# Shaping a helical minibinder for CbpM

A phenylalanine sets its flat aromatic ring among leucines, isoleucines and charged side chains on the helical surface of our target, the chaperone modulatory protein CbpM of Coxiella burnetii. The binder has 65 residues, with two helices joined by a loop.

Target sequence: MTKQIIKGIIIERSSPLKIDELSQAVHLRREIIIEMVEHRLIEPEGSSPTSWKFDNVCLKRAKIAASFYRDLEINMPGIAIALDLLDKIEHLEQRLRTLERFENQE

Starting binder: MSRREELEELVRDAAVVVVIARAVIRRLLERAIRKGGGRRRAQRRIRRILGYIGDVDYRVRRVAS

Backbone model:
Amino acid sequence: MTKQIIKGIIIERSSPLKIDELSQAVHLRREIIIEMVEHRLIEPEGSSPTSWKFDNVCLKRAKIAASFYRDLEINMPGIAIALDLLDKIEHLEQRLRTLERFENQE
Amino acid sequence: MSRREELEELVRDAAVVVVIARAVIRRLLERAIRKGGGRRRAQRRIRRILGYIGDVDYRVRRVAS
Repeated sequence: MTKQIIKGIIIERSSPLKIDELSQAVHLRREIIIEMVEHRLIEPEGSSPTSWKFDNVCLKRAKIAASFYRDLEINMPGIAIALDLLDKIEHLEQRLRTLERFENQE
Repeated sequence: MSRREELEELVRDAAVVVVIARAVIRRLLERAIRKGGGRRRAQRRIRRILGYIGDVDYRVRRVAS
């Protein structure tokens, strides 16, 4: 029996989360999720909390934000700065990898 | 702008961002530890983030040298 048979199906990231599902996934009350959206820590599609759809990018950011907020007690502005810096690093790393591959081509 | 000039500019920008981000996130972690807050799992997550930043810093330094 192989243990990796469902990994690809479970990664159905095309199924965005509703606010209650995100709340459960990151272990924070819905009110805190709303605050994260208001501070632009995460940016769902939709115009209201009941219609918001959170994709995998939102989920990843929300998990990091939840660690800062719940476990380290960092305020929302501090979390926003940390997340923005991590985004910049990730973007720059990706650009660096792309340029490194072109440098290594013949 | 040539590919090499683009790489050099990217490396310079990355080095600055890495220094700032490492300092900010390290300070946030140290504050949380000093207050007696922060669960071990959260501290490990932040240390992994700092480790990732360190990996990017190393890669940037290799390209710059």

Nothing here is measured in a laboratory: the structures are predicted, and each outcome comes from the model's scoring of the interface. Each trial modifies the working design, meaning the best so far, and is compared with it.

## Trial 1: V17G/V56K

Problem: What happens when V17G/V56K replaces a valine in each binder helix?

Solution: Predicted affinity decreases, and the starting design stays. Neither version is placed confidently on the target, so contacts cannot explain the result. Glycine tends to destabilize helices and lysine is costly to bury, so either change could contribute.

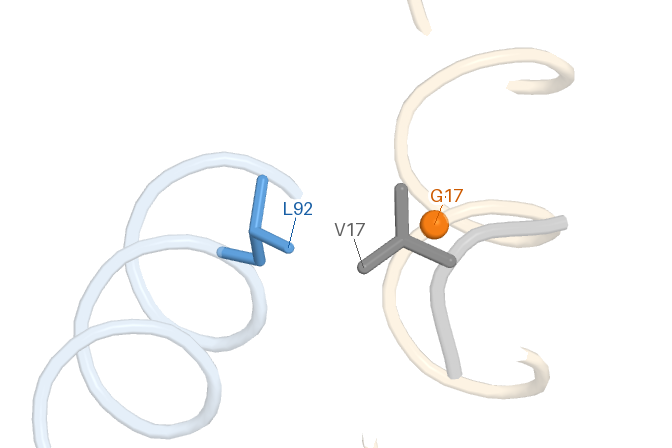
V17G near target L92, with the old binder laid onto the new pose, the old side chain gray, the new residue orange and the target blue. Throughout, dashed lines are the polar contacts of just the one model drawn; the text counts only contacts that most of the models share.

## Trial 2: R45T

Problem: How does the binder fare with R45T in helix 2?

Solution: It is inferior by the score, so R45 remains. Again, the model settles on no reliable docking for either version. Threonine branches close to the backbone and suits helices less well than arginine, which may matter here.

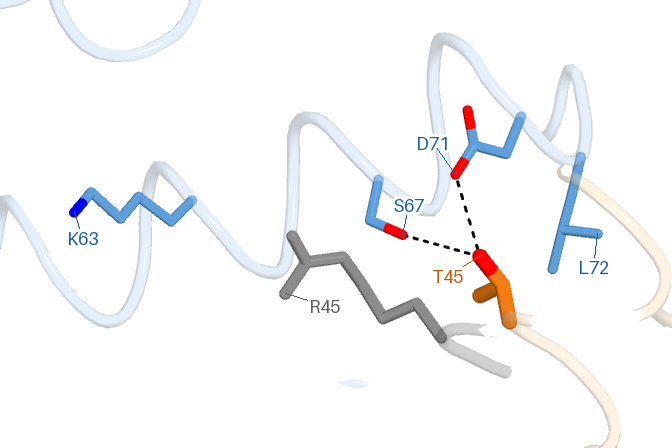
R45T with target K63, S67, D71 and L72.

## Trial 3: R39A

Problem: What does R39A do in the binder's loop?

Solution: It is predicted to strengthen binding greatly and enters the working design. The binder now docks confidently, with A39 just grazing target D71 and L72. Since alanine contributes so little contact, the benefit probably comes from removing an arginine whose length or charge hinders docking.

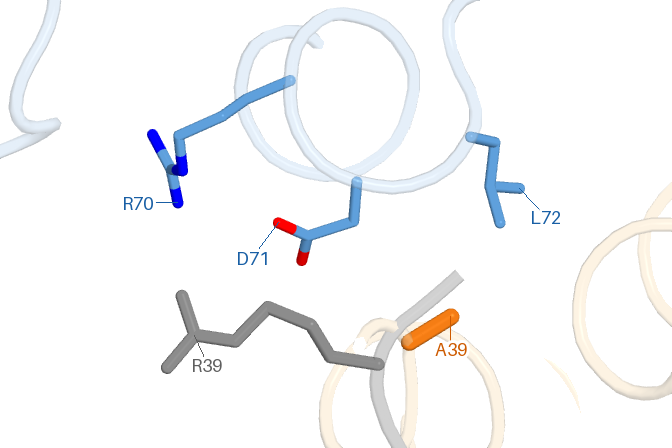
R39A with target R70, D71 and L72.

## Trial 4: A32I

Problem: A32I enlarges a side chain in binder helix 1. What follows?

Solution: Predicted affinity decreases sharply, and A32 is kept. Alanine only brushes target L72, whereas isoleucine presses against it. Binder R31 loses its contacts with target L72, E73 and I74, although binder R3 and D13 gain contacts farther away. The added bulk plausibly pushes R31 off its patch.

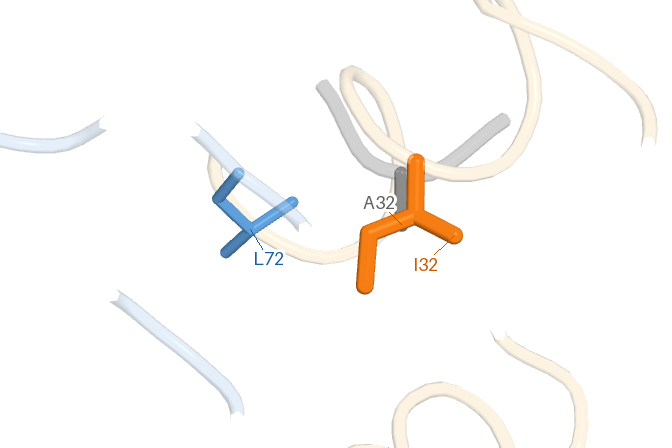
A32I beside target L72.

## Trial 5: I20A/V63E

Problem: What comes of I20A/V63E, which trims a side chain in binder helix 1 and adds a charge to helix 2?

Solution: Predicted affinity is about the same, and neither change is adopted. Binder A20 still meets target L85. Binder E63 loses valine's contact with target L96 and lies near the like charges of target E100 and E103. New salt bridges, from binder R4 to target E103 and binder E6 to target R95, may offset that repulsion.

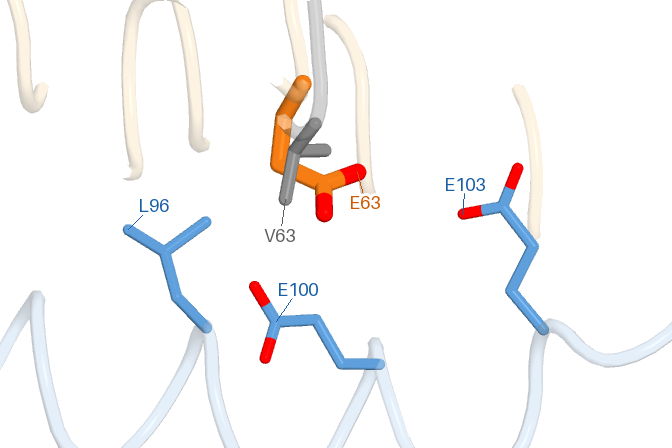
V63E with target L96, E100 and E103.

## Trial 6: R31Y

Problem: What is the effect of an aromatic ring introduced by R31Y in binder helix 1?

Solution: The change is predicted to weaken binding and is dropped. Arginine lies against target L72 and I74 while hydrogen bonding to the backbone of L72 and E73. Tyrosine retains only the packing against L72. This stretch of target seems to suit a flexible side chain with several hydrogen bond donors.

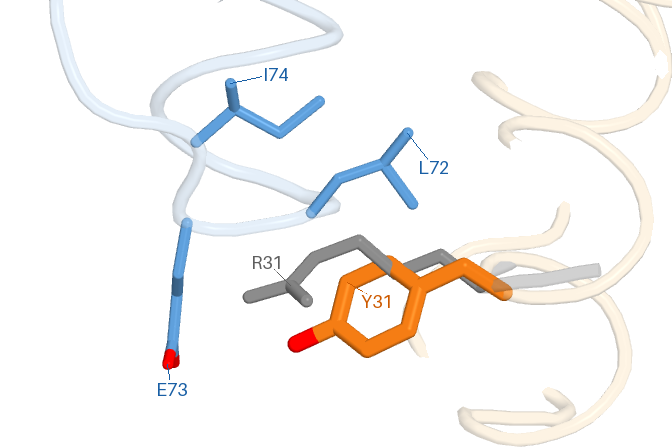
R31Y with target L72, E73 and I74.

## Trial 7: A32V/R62K

Problem: How does A32V/R62K, with one change in each binder helix, compare?

Solution: The pair is inferior by the score and is set aside. Binder V32 sits more fully against target L72 than alanine does, while K62 loses arginine's salt bridge to target E100 and finds no lasting partner. Crowding at position 32 would agree with trial 4, but the two effects cannot be separated.

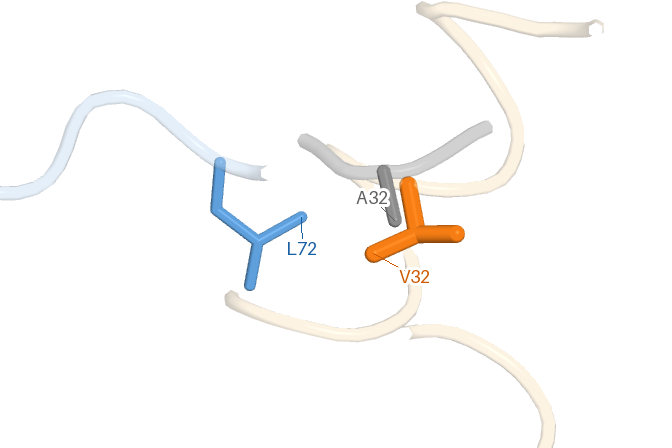
A32V beside target L72.

## Trial 8: Y52N/I53Y

Problem: Y52N/I53Y shifts a tyrosine one place along binder helix 2. What is the result?

Solution: Predicted affinity decreases steeply, so the working design stands. Beforehand, binder Y52 rests on target I89 and E90, and binder I53 lightly meets target L86. Afterwards, the binder has no dependable placement. Losing the ring at 52, adding bulk at 53, or both may disrupt the fit.

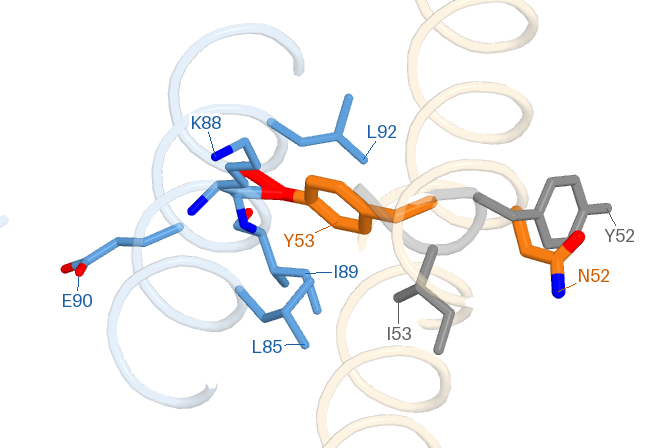
Y52N/I53Y with target L85, K88, I89, E90 and L92, the old binder laid onto the new pose.

## Trial 9: I25Y/A42L

Problem: What happens when I25Y/A42L enlarges a side chain in each binder helix?

Solution: The variant is superior by the score, and both changes carry forward. Binder I25 only skims target A82 and L86, whereas Y25 packs against A82 and hydrogen bonds to its backbone. Binder A42 contacts target D71 and L72, whereas L42 reaches S67, F68 and L72. Fuller coverage of this largely nonpolar patch may explain the gain, though neither change is tested alone.

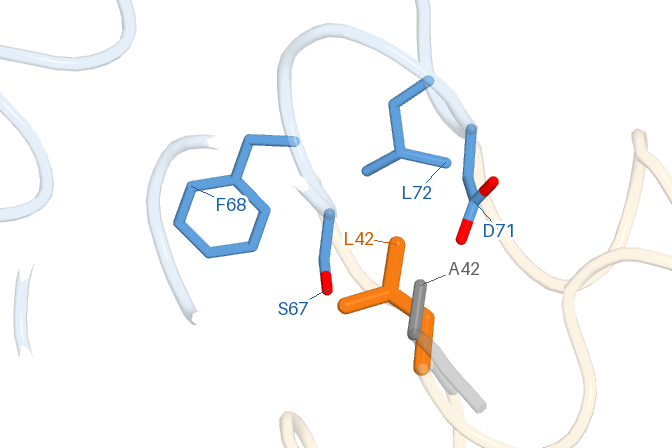
A42L with target S67, F68, D71 and L72.

## Trial 10: E6R

Problem: E6R reverses a charge early in binder helix 1. How does the design respond?

Solution: It is roughly level by the score, and E6 stays. Arginine lies against target L99, which glutamate scarcely reaches. Meanwhile, binder R3 trades contacts with target F102 and E106 for contacts with L99, suggesting a rearrangement with little net benefit.

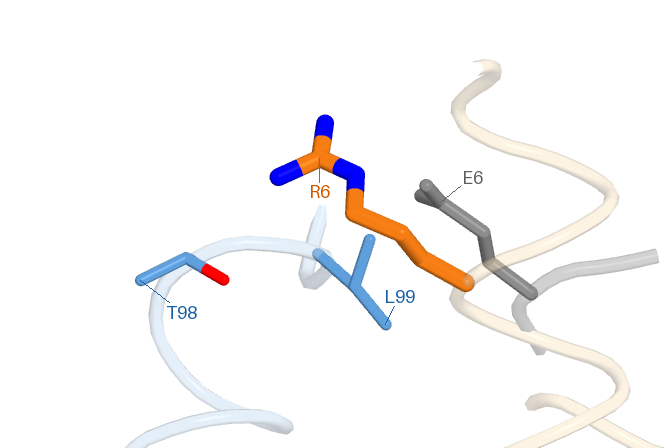
E6R with target T98 and L99.

## Trial 11: Y25I/Y52L

Problem: What follows when Y25I/Y52L makes a tyrosine in each binder helix aliphatic?

Solution: The pair is predicted to weaken binding, so both tyrosines remain. Binder I25 meets target L86 but gives up the packing and backbone hydrogen bond at target A82. Binder L52 holds no consistent contact, whereas Y52 covers target I89, E90 and E93 and hydrogen bonds to E93. Tyrosine's reach and hydroxyl probably matter at one or both positions.

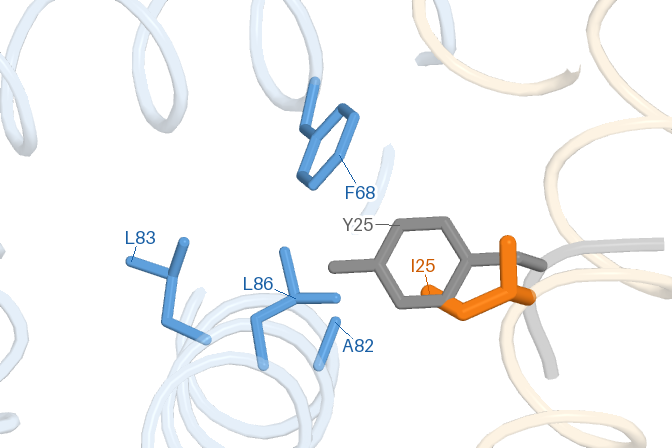
Y25I with target F68, A82, L83 and L86.

## Trial 12: R59M

Problem: What does removing a charge from binder helix 2 with R59M do?

Solution: Predicted affinity probably decreases, and R59 is retained. Arginine forms salt bridges with target E93 and E100 and contacts L96, though it sits near the target's positive R97. Methionine fits against E93, L96 and R97 but cannot pair charges. The lost bridges may outweigh the relief from repulsion.

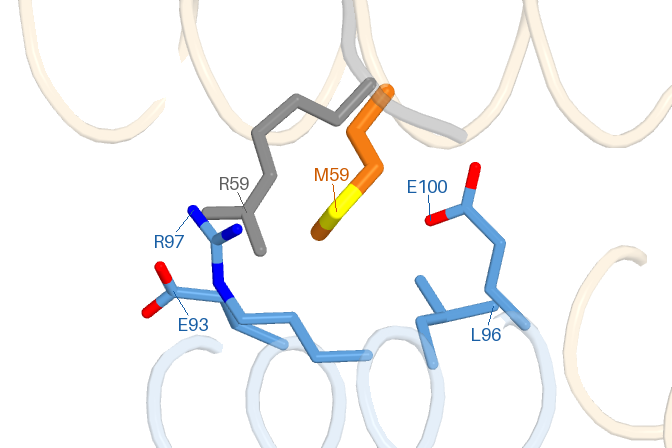
R59M with target E93, L96, R97 and E100.

## Trial 13: A39L/V60I

Problem: A39L/V60I adds nonpolar bulk to the binder's loop and helix 2. How does it compare?

Solution: Predicted affinity increases, and both changes join the working design. Binder A39 has no persistent contact by this stage, while L39 reaches target D71, as binder K35 now does too. Binder I60 keeps valine's partner, target L96. Either change may improve packing. Leucine's acceptance at 39 suggests that arginine's drawback there is more than simple bulk.

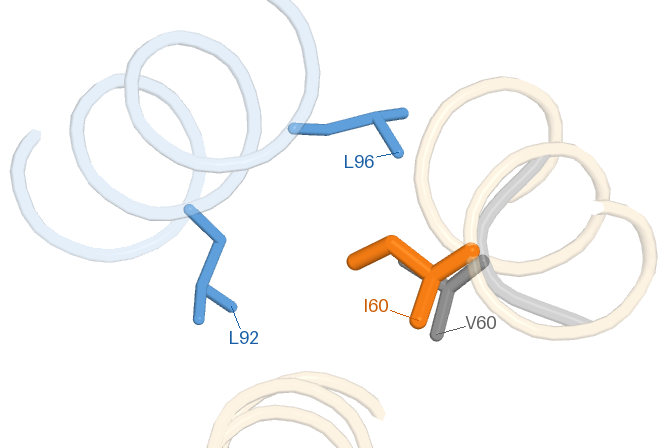
V60I with target L92 and L96.

## Trial 14: E6Q

Problem: What is the effect of neutralizing a charge in binder helix 1 with E6Q?

Solution: Predicted binding is essentially unchanged, and E6 is kept. Glutamate and glutamine both rest against target L99. Together with trial 10, this suggests that charge matters little at binder position 6.

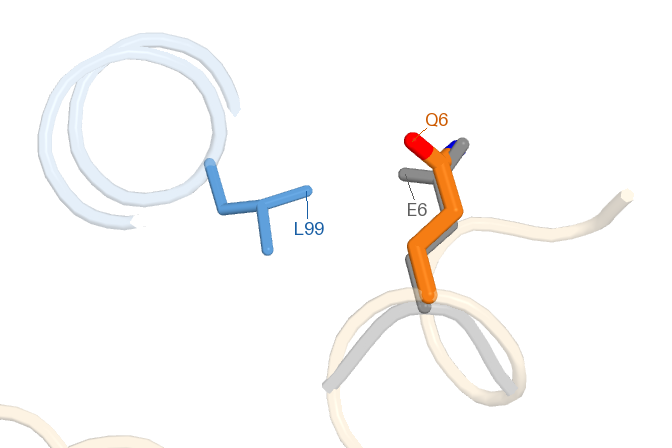
E6Q beside target L99.

## The resulting design

The best design overall comes from trial 13. It differs from the start by I25Y/R39L/A42L/V60I, is far superior to it by the score, and has a confidently predicted interface.

Final binder: MSRREELEELVRDAAVVVVIARAVYRRLLERAIRKGGGLRRLQRRIRRILGYIGDVDYRIRRVAS

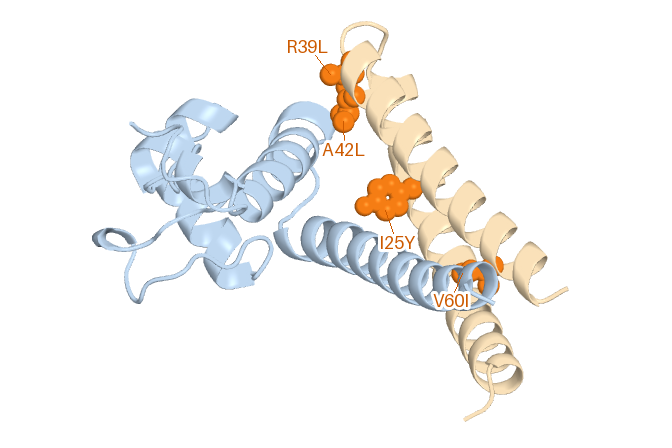
The final complex, with the target pale blue, the binder pale orange and the side chains that differ from the start as orange spheres.

## What CbpM wants from a binder

The predictions favor a long nonpolar face built from both binder helices. Binder L10, A14, V17, I20, A21 and V24 on one helix, and I49, Y52, I53, V56, I60 and V63 on the other, cover the target strip of L85, L86, I89, L92 and L96. Binder Y25, L28, L42 and I46 gather around target F68.

Polar contacts border this face. The favored design has tyrosines at binder positions 25 and 52, which combine packing with hydrogen bonds to the target's A82 backbone and E93. Arginine is preferred at binder position 31, by the backbone of target L72, and probably at 59, between target E93 and E100. Binder position 6 accepts negative, positive or neutral polar side chains.

The predictions also favor a small residue at binder position 32 and alanine or leucine at 39. They argue against isoleucine at 32, arginine at 39, tyrosine at 31 and, on less structural evidence, threonine at 45. Both variants lacking Y52 fare worse, as does the one placing glycine and lysine in the nonpolar face, though these cautions rest on paired changes.